EthD is a protein of the ethyl tert-butyl ether degradation family, here from a Sordariales fungus, and the sequence shown may be just one domain of it. The binder was a 116-residue nanobody.

Target: MASDTLTFLYPNDSQAGYDMDYLIDKHMPMIQSRWNRSGLTSWAVTNFTPDPEGMPPVYAFAANLIWDKKESLSEALGGGDLDSIVNDMTDFNKKKPIILVGDTVGKTL

Starting nanobody: EVQLVESGGGLVQAGGSLRLSCAASGSISRILAMGWYRQAPGKQRVVVASILSDGTTGYSNSVKGRFTISRDNAKNTVYLQMNSLKPEDTAVYYCWLFLYDGGLYWGQGTQVTVSS

Computed backbone of the complex, before any changes:
Amino acid sequence: MASDTLTFLYPNDSQAGYDMDYLIDKHMPMIQSRWNRSGLTSWAVTNFTPDPEGMPPVYAFAANLIWDKKESLSEALGGGDLDSIVNDMTDFNKKKPIILVGDTVGKTL
Amino acid sequence: EVQLVESGGGLVQAGGSLRLSCAASGSISRILAMGWYRQAPGKQRVVVASILSDGTTGYSNSVKGRFTISRDNAKNTVYLQMNSLKPEDTAVYYCWLFLYDGGLYWGQGTQVTVSS
């Protein structure tokens, strides 16, 4: 079973200082413009919230990227755009993310 | 620090075969993807092939059916089997790797020359 998703989990760290405006307004649109040619179909950024008792989440946010088919993700990572995408990471890259590669095994109609 | 060393390049006649290897060494965390690109003199680098940790491959149209990428996770090594070589395949071939922590690294390159 081949992967069609890439998920970045960024740790919740009091010193991280992630620039969410830059991420949403500049970084993710750049990724879309570069990887749309490689079959990227959608992206989403999820900002995680504290629990009802106010405990902070373990991860601050996630960026999820989805490709039209499994080979497209592999080709996107192998293309010349990965270097520029990694280099454009700024304040939200102060901590190493955890990167997850996955298969979409269920979705709405 | 991560270092990548390519090997297996050389001179071969058109229609021939070569097998490239790229071994990663150093402080290597888990490897998400590895692959190859190539660059001929005076030209932009061109995607060749890629392979994810789950074995999913990707190829450029110019090499599909002729080249096969594989990896040995235990040795942190990626291979490129190049068959039915053409003069247009002449280039410096660079391996790259991408880690689960976002690290991205390239090798120094190995020359492949295909004579007609």

The site on EthD combined a helical surface, running from Leu73 to Val86 and on to Asn93, with a strand carrying Ile99 and Val101. Numbering is sequential along each chain, not by an antibody scheme.

No nanobody here was made or assayed, and all structures and binding effects are predictions. Each mutant was built from and compared with the template, meaning the best design up to that point.

## Mutant 1: positions 32 and 56

Aspartate was put in place of both Leu32 in CDR1 and Thr56 in CDR2. The leucine had rested against the target's Ile99 and Val101, while the threonine met target Lys70 and hydrogen-bonded through its backbone to target Ser74.

The calculation strongly disfavored the pair and could not place the mutant reliably. Burying a charge against the hydrophobic strand was probably costly, though either change may have contributed.

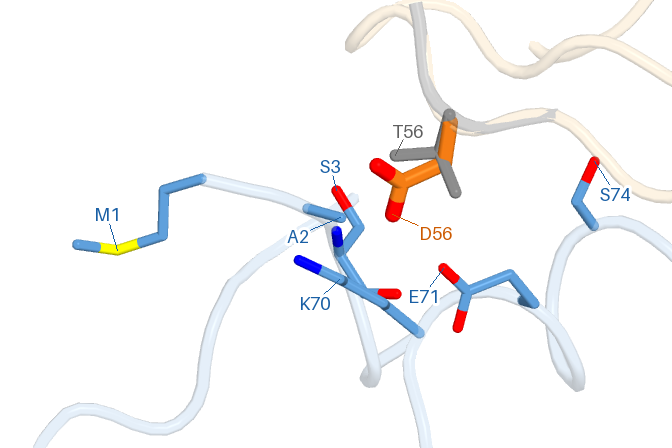
Aspartate (orange) in place of Thr56 (gray), laid onto the template's pose, with target residues including Lys70, Glu71 and Ser74 in blue. Dashes in these pictures mark polar contacts in a single prediction; the discussion ignores those that don't recur across predictions.

## Mutant 2: position 32

Asparagine went in place of Leu32, the nanobody's contact with target Ile99 and Val101.

The predicted effect was negative, and the binding mode became uncertain. Asparagine is close to leucine in size but polar, which suggests that this patch needed a hydrocarbon partner.

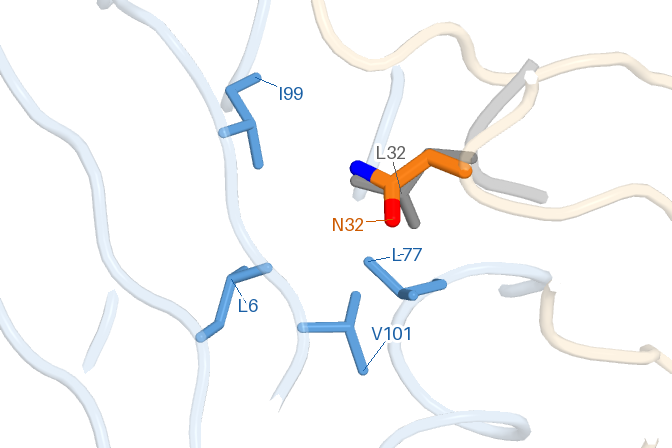
Asparagine in place of Leu32, with target Leu6, Leu77, Ile99 and Val101.

## Mutant 3: position 102

Valine was put in place of Gly102, a CDR3 residue that only grazed the target's Val86 and Ile99.

This mutant was expected to be a much weaker binder, and no dependable complex emerged. Glycine takes little room and permits unusual backbone angles, so the loop may have relied on it despite its sparse contacts.

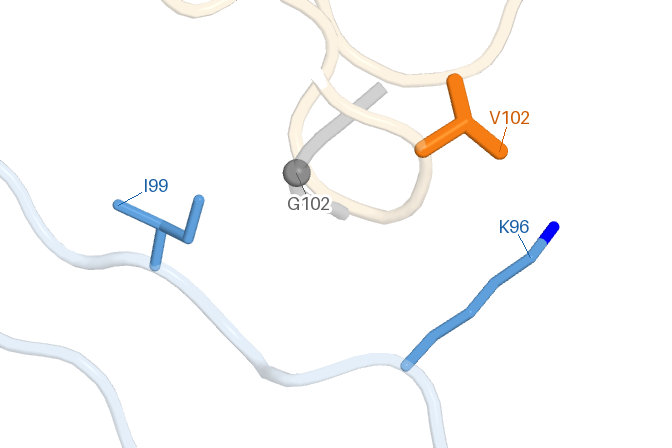
Valine in place of Gly102, laid onto the template's pose, with target Lys96 and Ile99.

## Mutant 4: position 98

Lysine went in place of Phe98 in CDR3, whose ring lay among the target's Leu77, Leu82 and Ile99.

The change was disfavored by the calculation, which left the docking unresolved. These nonpolar neighbors presumably offered nothing to compensate for stripping water from a charged amine.

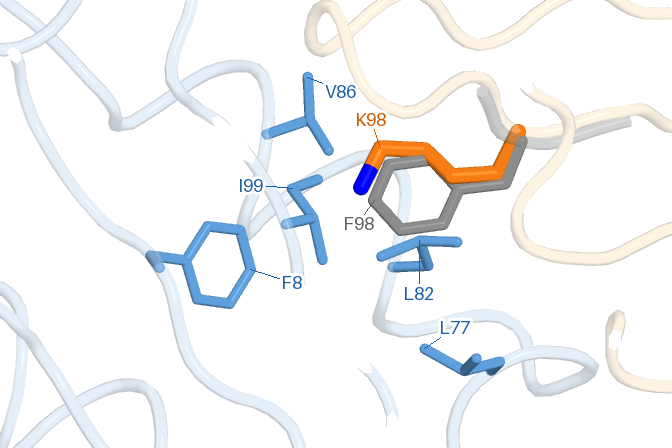
Lysine in place of Phe98, laid onto the template's pose, with target Phe8, Leu77, Leu82, Val86 and Ile99.

## Mutant 5: position 98

Isoleucine was tried in place of Phe98, against the same target cluster of Leu77, Leu82 and Ile99.

A weaker binder was expected, again without a trustworthy pose. Hydrophobicity alone was apparently insufficient, as a short, branched chain may not fill the space occupied by a flat ring.

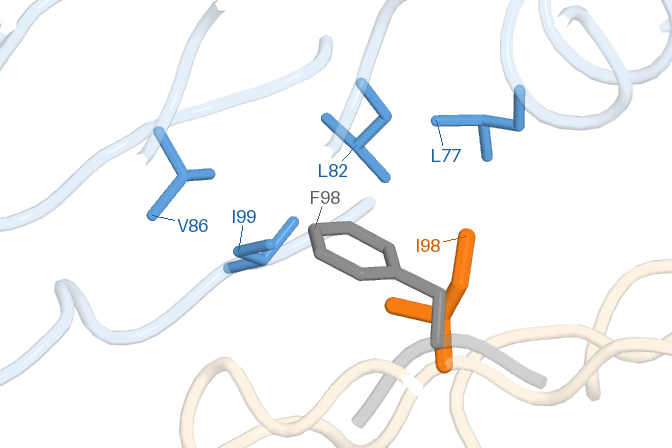
Isoleucine in place of Phe98, with target Leu77, Leu82, Val86 and Ile99.

## Mutant 6: position 58

Tyrosine was put in place of Gly58 in CDR2, which had made a backbone hydrogen bond to the target's Ser74.

The predicted effect was positive, and this mutant became the template. The ring lay against target Ser74 and Glu75, while the nanobody's Arg45 lost its hydrogen bond to the backbone of target Gly80. Covering more of the helix likely outweighed that loss.

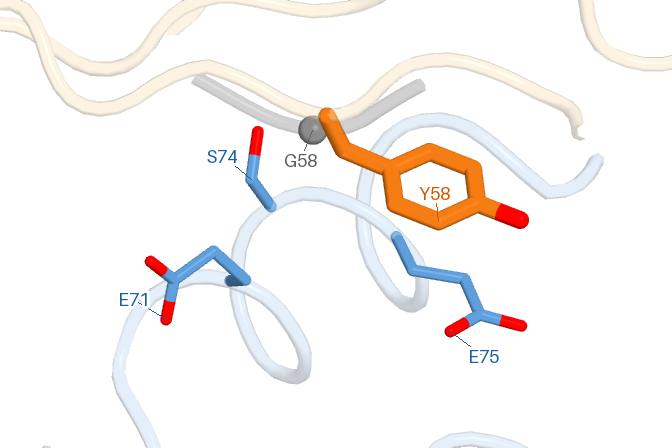
Tyrosine in place of Gly58, with target Glu71, Ser74 and Glu75.

## Mutant 7: position 56

Lysine went in place of Thr56, which in this template only brushed the target's Lys70, Glu71 and Ser74.

The calculation favored it, so Lys56 was carried forward with Tyr58. The lysine made only light contact with target Asp4, Glu71 and Ser74, but its positive charge plausibly suited the two acids. Elsewhere, the nanobody's Tyr58 reached target Gly78 and its Phe98 reached target Val86. Its Leu32 slipped off target Ile99, and its Ser50 lost hydrogen bonding to target Ser74.

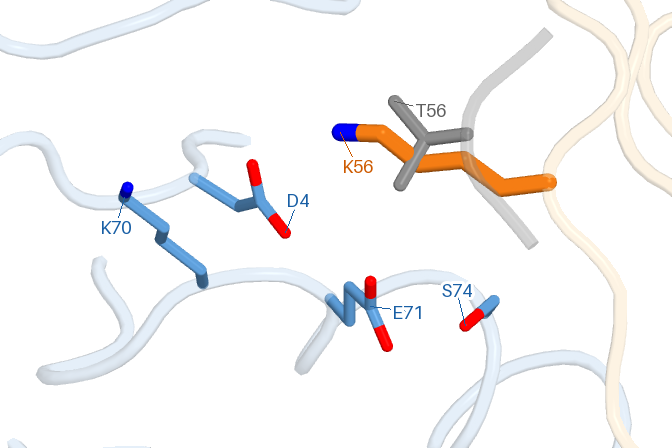
Lysine in place of Thr56, with target Asp4, Lys70, Glu71 and Ser74.

## Mutant 8: positions 58 and 103

Leucine was put in place of Tyr58, and glutamine in place of Gly103 in CDR3. The tyrosine had covered target Glu75 and Gly78, while the glycine had no steady partner.

The mutant was expected to be a stronger binder and became the template. Leu58 sat against target Gly78, and Gln103 hydrogen-bonded to the backbone of target Asn93, which also bonded to the backbone of the nanobody's Gly102. In CDR1, Leu32 regained target Ile99 and Ala33 met target Leu77. In CDR3, Asp101 lost its salt bridge to target Lys96, and Leu104 left target Leu82.

The new anchoring at Asn93 may have helped, as may leucine's fit over a helical glycine, but neither change was tried alone.

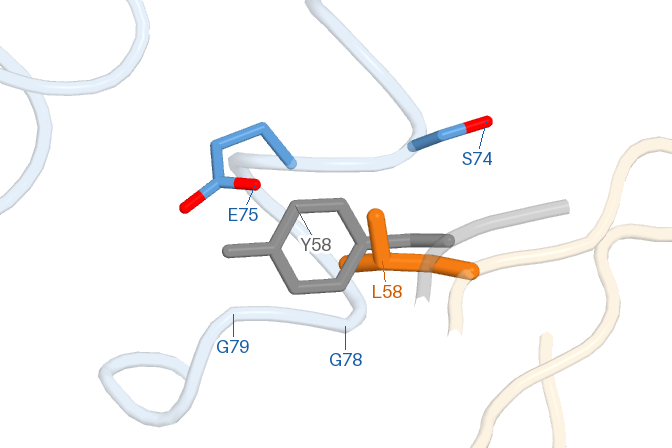
Leucine in place of Tyr58, with target Ser74, Glu75, Gly78 and Gly79.

## Mutant 9: position 52

Phenylalanine went in place of Leu52 in CDR2, which nestled against the target's Leu73, Ser74 and Leu77.

Here the predicted effect was negative. The ring kept Ser74 and Leu77 but missed Leu73. The nanobody's Ala33 left target Leu77, and its Leu58 shifted from target Gly78 to Ser74. The larger side chain probably disturbed the fit along the helix, despite added contacts at target Gly80 and Leu82.

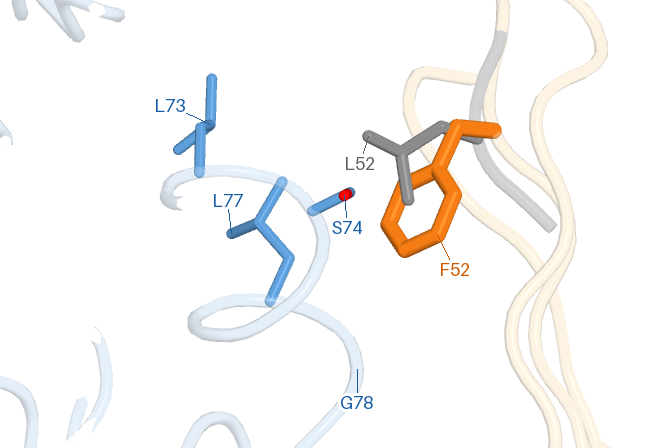
Phenylalanine in place of Leu52, with target Leu73, Ser74, Leu77 and Gly78.

## Mutant 10: position 98

Tyrosine was put in place of Phe98, by now surrounded by target Leu77, Leu82, Val86 and Ile99.

The predicted effect was neutral, and the template kept phenylalanine. Tyrosine touched the same residues. Set beside the lysine and isoleucine results, this suggested that the aromatic ring mattered and an added hydroxyl was merely tolerated.

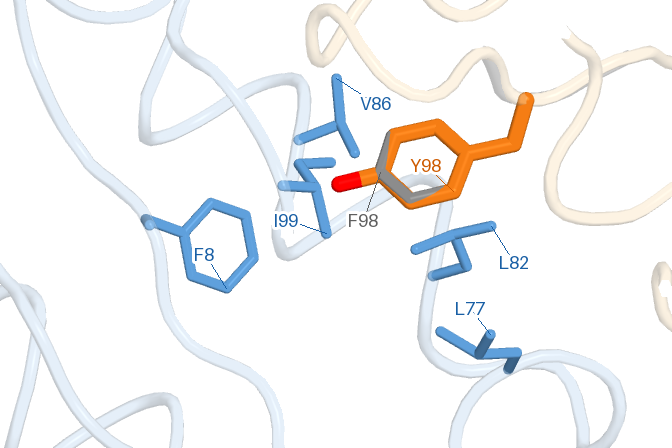
Tyrosine in place of Phe98, with target Phe8, Leu77, Leu82, Val86 and Ile99.

## Mutant 11: positions 52 and 58

Glutamine went in place of Leu52, and asparagine in place of Leu58. Between them, the leucines had covered target Leu73, Ser74, Leu77 and Gly78.

The combination was disfavored by the calculation. Gln52 kept target Leu77 and hydrogen-bonded to the backbone of target Ser74, but Asn58 only skimmed the helix. CDR3 lost its bonds to target Asn93 and regained the salt bridge to target Lys96. Reduced nonpolar coverage was a plausible cause, though the two changes could not be separated.

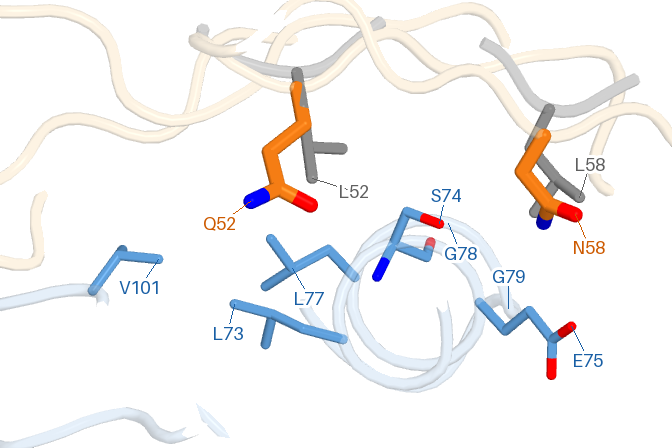
Glutamine in place of Leu52 and asparagine in place of Leu58, with target Leu73, Ser74, Glu75, Leu77 and Gly78.

## Mutant 12: positions 98 and 100

Isoleucine was put in place of Phe98, and phenylalanine in place of Tyr100. Phe98 had filled the target's hydrophobic cluster, while Tyr100 lay against target Ile99 and shared a backbone-to-backbone hydrogen bond with it.

The predicted effect was strongly negative, with no reliable binding geometry. Ile98 had been disfavored alone in an earlier template and probably contributed, so the importance of the Tyr100 hydroxyl remained unknown.

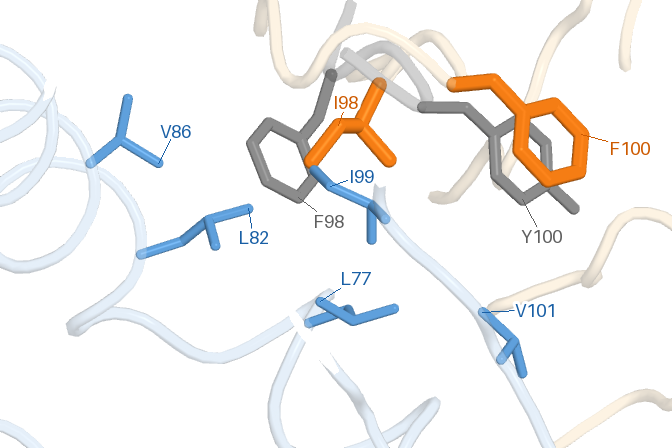
Isoleucine in place of Phe98 and phenylalanine in place of Tyr100, with target Leu77, Leu82, Val86, Ile99 and Val101.

## Mutant 13: position 101

Asparagine went in place of Asp101 in CDR3, which was in only glancing contact with target Asn93, Lys96 and Pro97.

This mutant was expected to be a weaker binder. Asn101 and the nanobody's Gln103 both settled against target Lys96, and its Leu104 regained target Leu82, but the hydrogen bonds to target Asn93 disappeared. The acid may have helped position the loop, or attracted Lys96 from a distance.

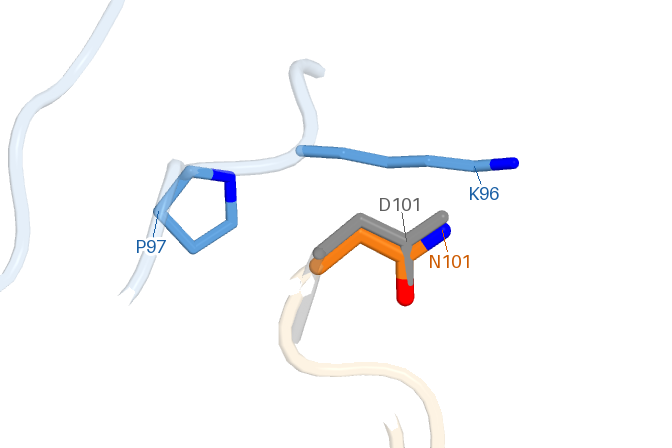
Asparagine in place of Asp101, with target Lys96 and Pro97.

## Mutant 14: position 104

Arginine was put in place of Leu104, a CDR3 residue resting on the target's Asp83 and Val86.

The calculation disfavored the change. Arginine formed a salt bridge with target Asp83 and touched target Leu82 and Val86, and the nanobody's Asp101 paired with target Lys96 again. However, its Leu32 lost target Ile99, its Ala33 lost target Leu77, and its Gly102 lost the bond to target Asn93. The new ion pairs apparently did not repay the disrupted fit.

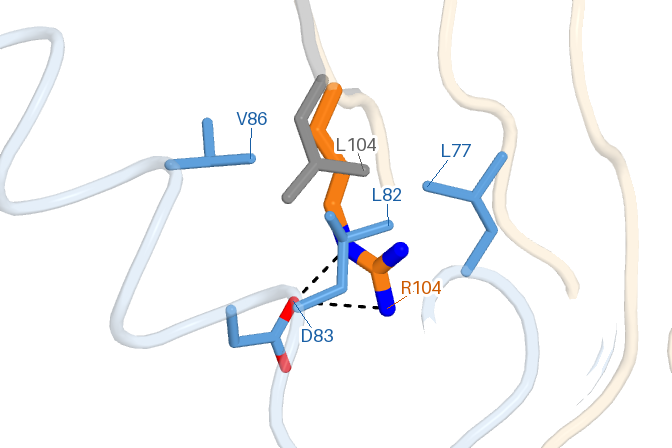
Arginine in place of Leu104, with target Leu77, Leu82, Asp83 and Val86.

## Mutant 15: positions 32 and 102

Isoleucine went in place of Leu32, and leucine in place of Gly102. Leu32 had touched target Leu77, Ile99 and Val101, and the glycine's backbone had bonded to target Asn93.

A far weaker binder was expected, and its placement was uncertain. The earlier valine result pointed to a side chain at position 102 as the likely problem, although isoleucine's different branching could also have mattered.

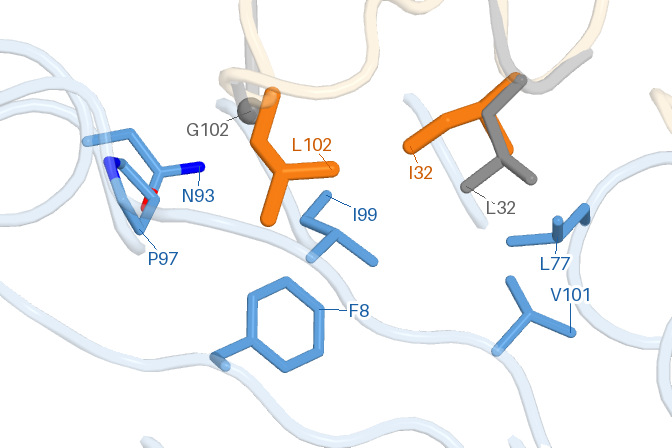
Isoleucine in place of Leu32 and leucine in place of Gly102, laid onto the template's pose, with target Leu77, Asn93, Ile99 and Val101.

## Mutant 16: position 96

Tyrosine was put in place of Trp96 in CDR3, which leaned on the target's Leu82.

The change was heavily disfavored by the calculation. Tyrosine barely reached target Leu77, Gly78 and Leu82. The nanobody's Val47 and Ser50 gained contacts around target Gly78 and Gly80, but its Ala33, Leu52 and Lys56 lost target Leu77, Leu73 and Glu71, respectively. Tryptophan's larger ring may have braced the whole interface.

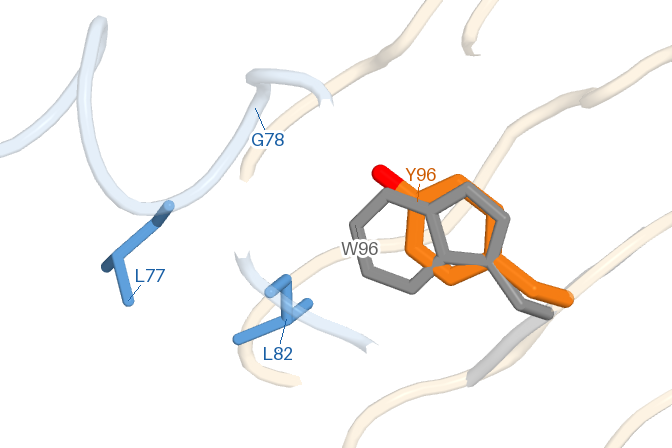
Tyrosine in place of Trp96, with target Leu77, Gly78 and Leu82.

## The final design

Mutant 8 was the best overall, carrying lysine in place of Thr56, leucine in place of Gly58 and glutamine in place of Gly103. It was expected to be a much stronger binder than the starting nanobody. Its complex was confidently predicted and included a salt bridge from Lys56 to target Glu71.

Final nanobody: EVQLVESGGGLVQAGGSLRLSCAASGSISRILAMGWYRQAPGKQRVVVASILSDGKTLYSNSVKGRFTISRDNAKNTVYLQMNSLKPEDTAVYYCWLFLYDGQLYWGQGTQVTVSS

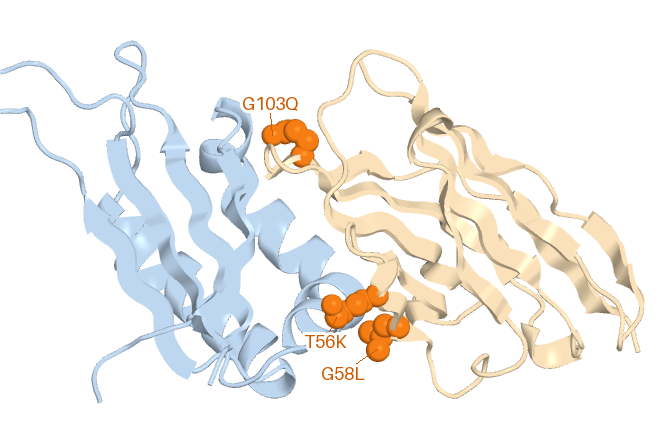
The whole final complex, with the target in pale blue, the nanobody in pale orange and the side chains that differ from the start as orange spheres.

## What the predictions favored

The predictions favored close nonpolar coverage of the target's Leu77, Leu82, Val86, Ile99 and Val101. In the nanobody, that meant leucine at 32, tryptophan at 96, phenylalanine or tyrosine at 98, and leucine at 104. Along the target helix, they favored leucine at 52, a side chain such as leucine or tyrosine at 58, and lysine at 56 near target Glu71.

In CDR3, the preferred arrangement kept Tyr100's backbone paired with target Ile99, an acid at 101 and glycine at 102, with Gln103 reaching target Asn93. The changes to avoid were polar residues at 32, nonaromatic ones at 98, a smaller ring at 96, and added bulk at 52 or 102. Extra salt bridges brought no predicted gain when they came at the expense of hydrophobic contacts and bonding to the target's Asn93.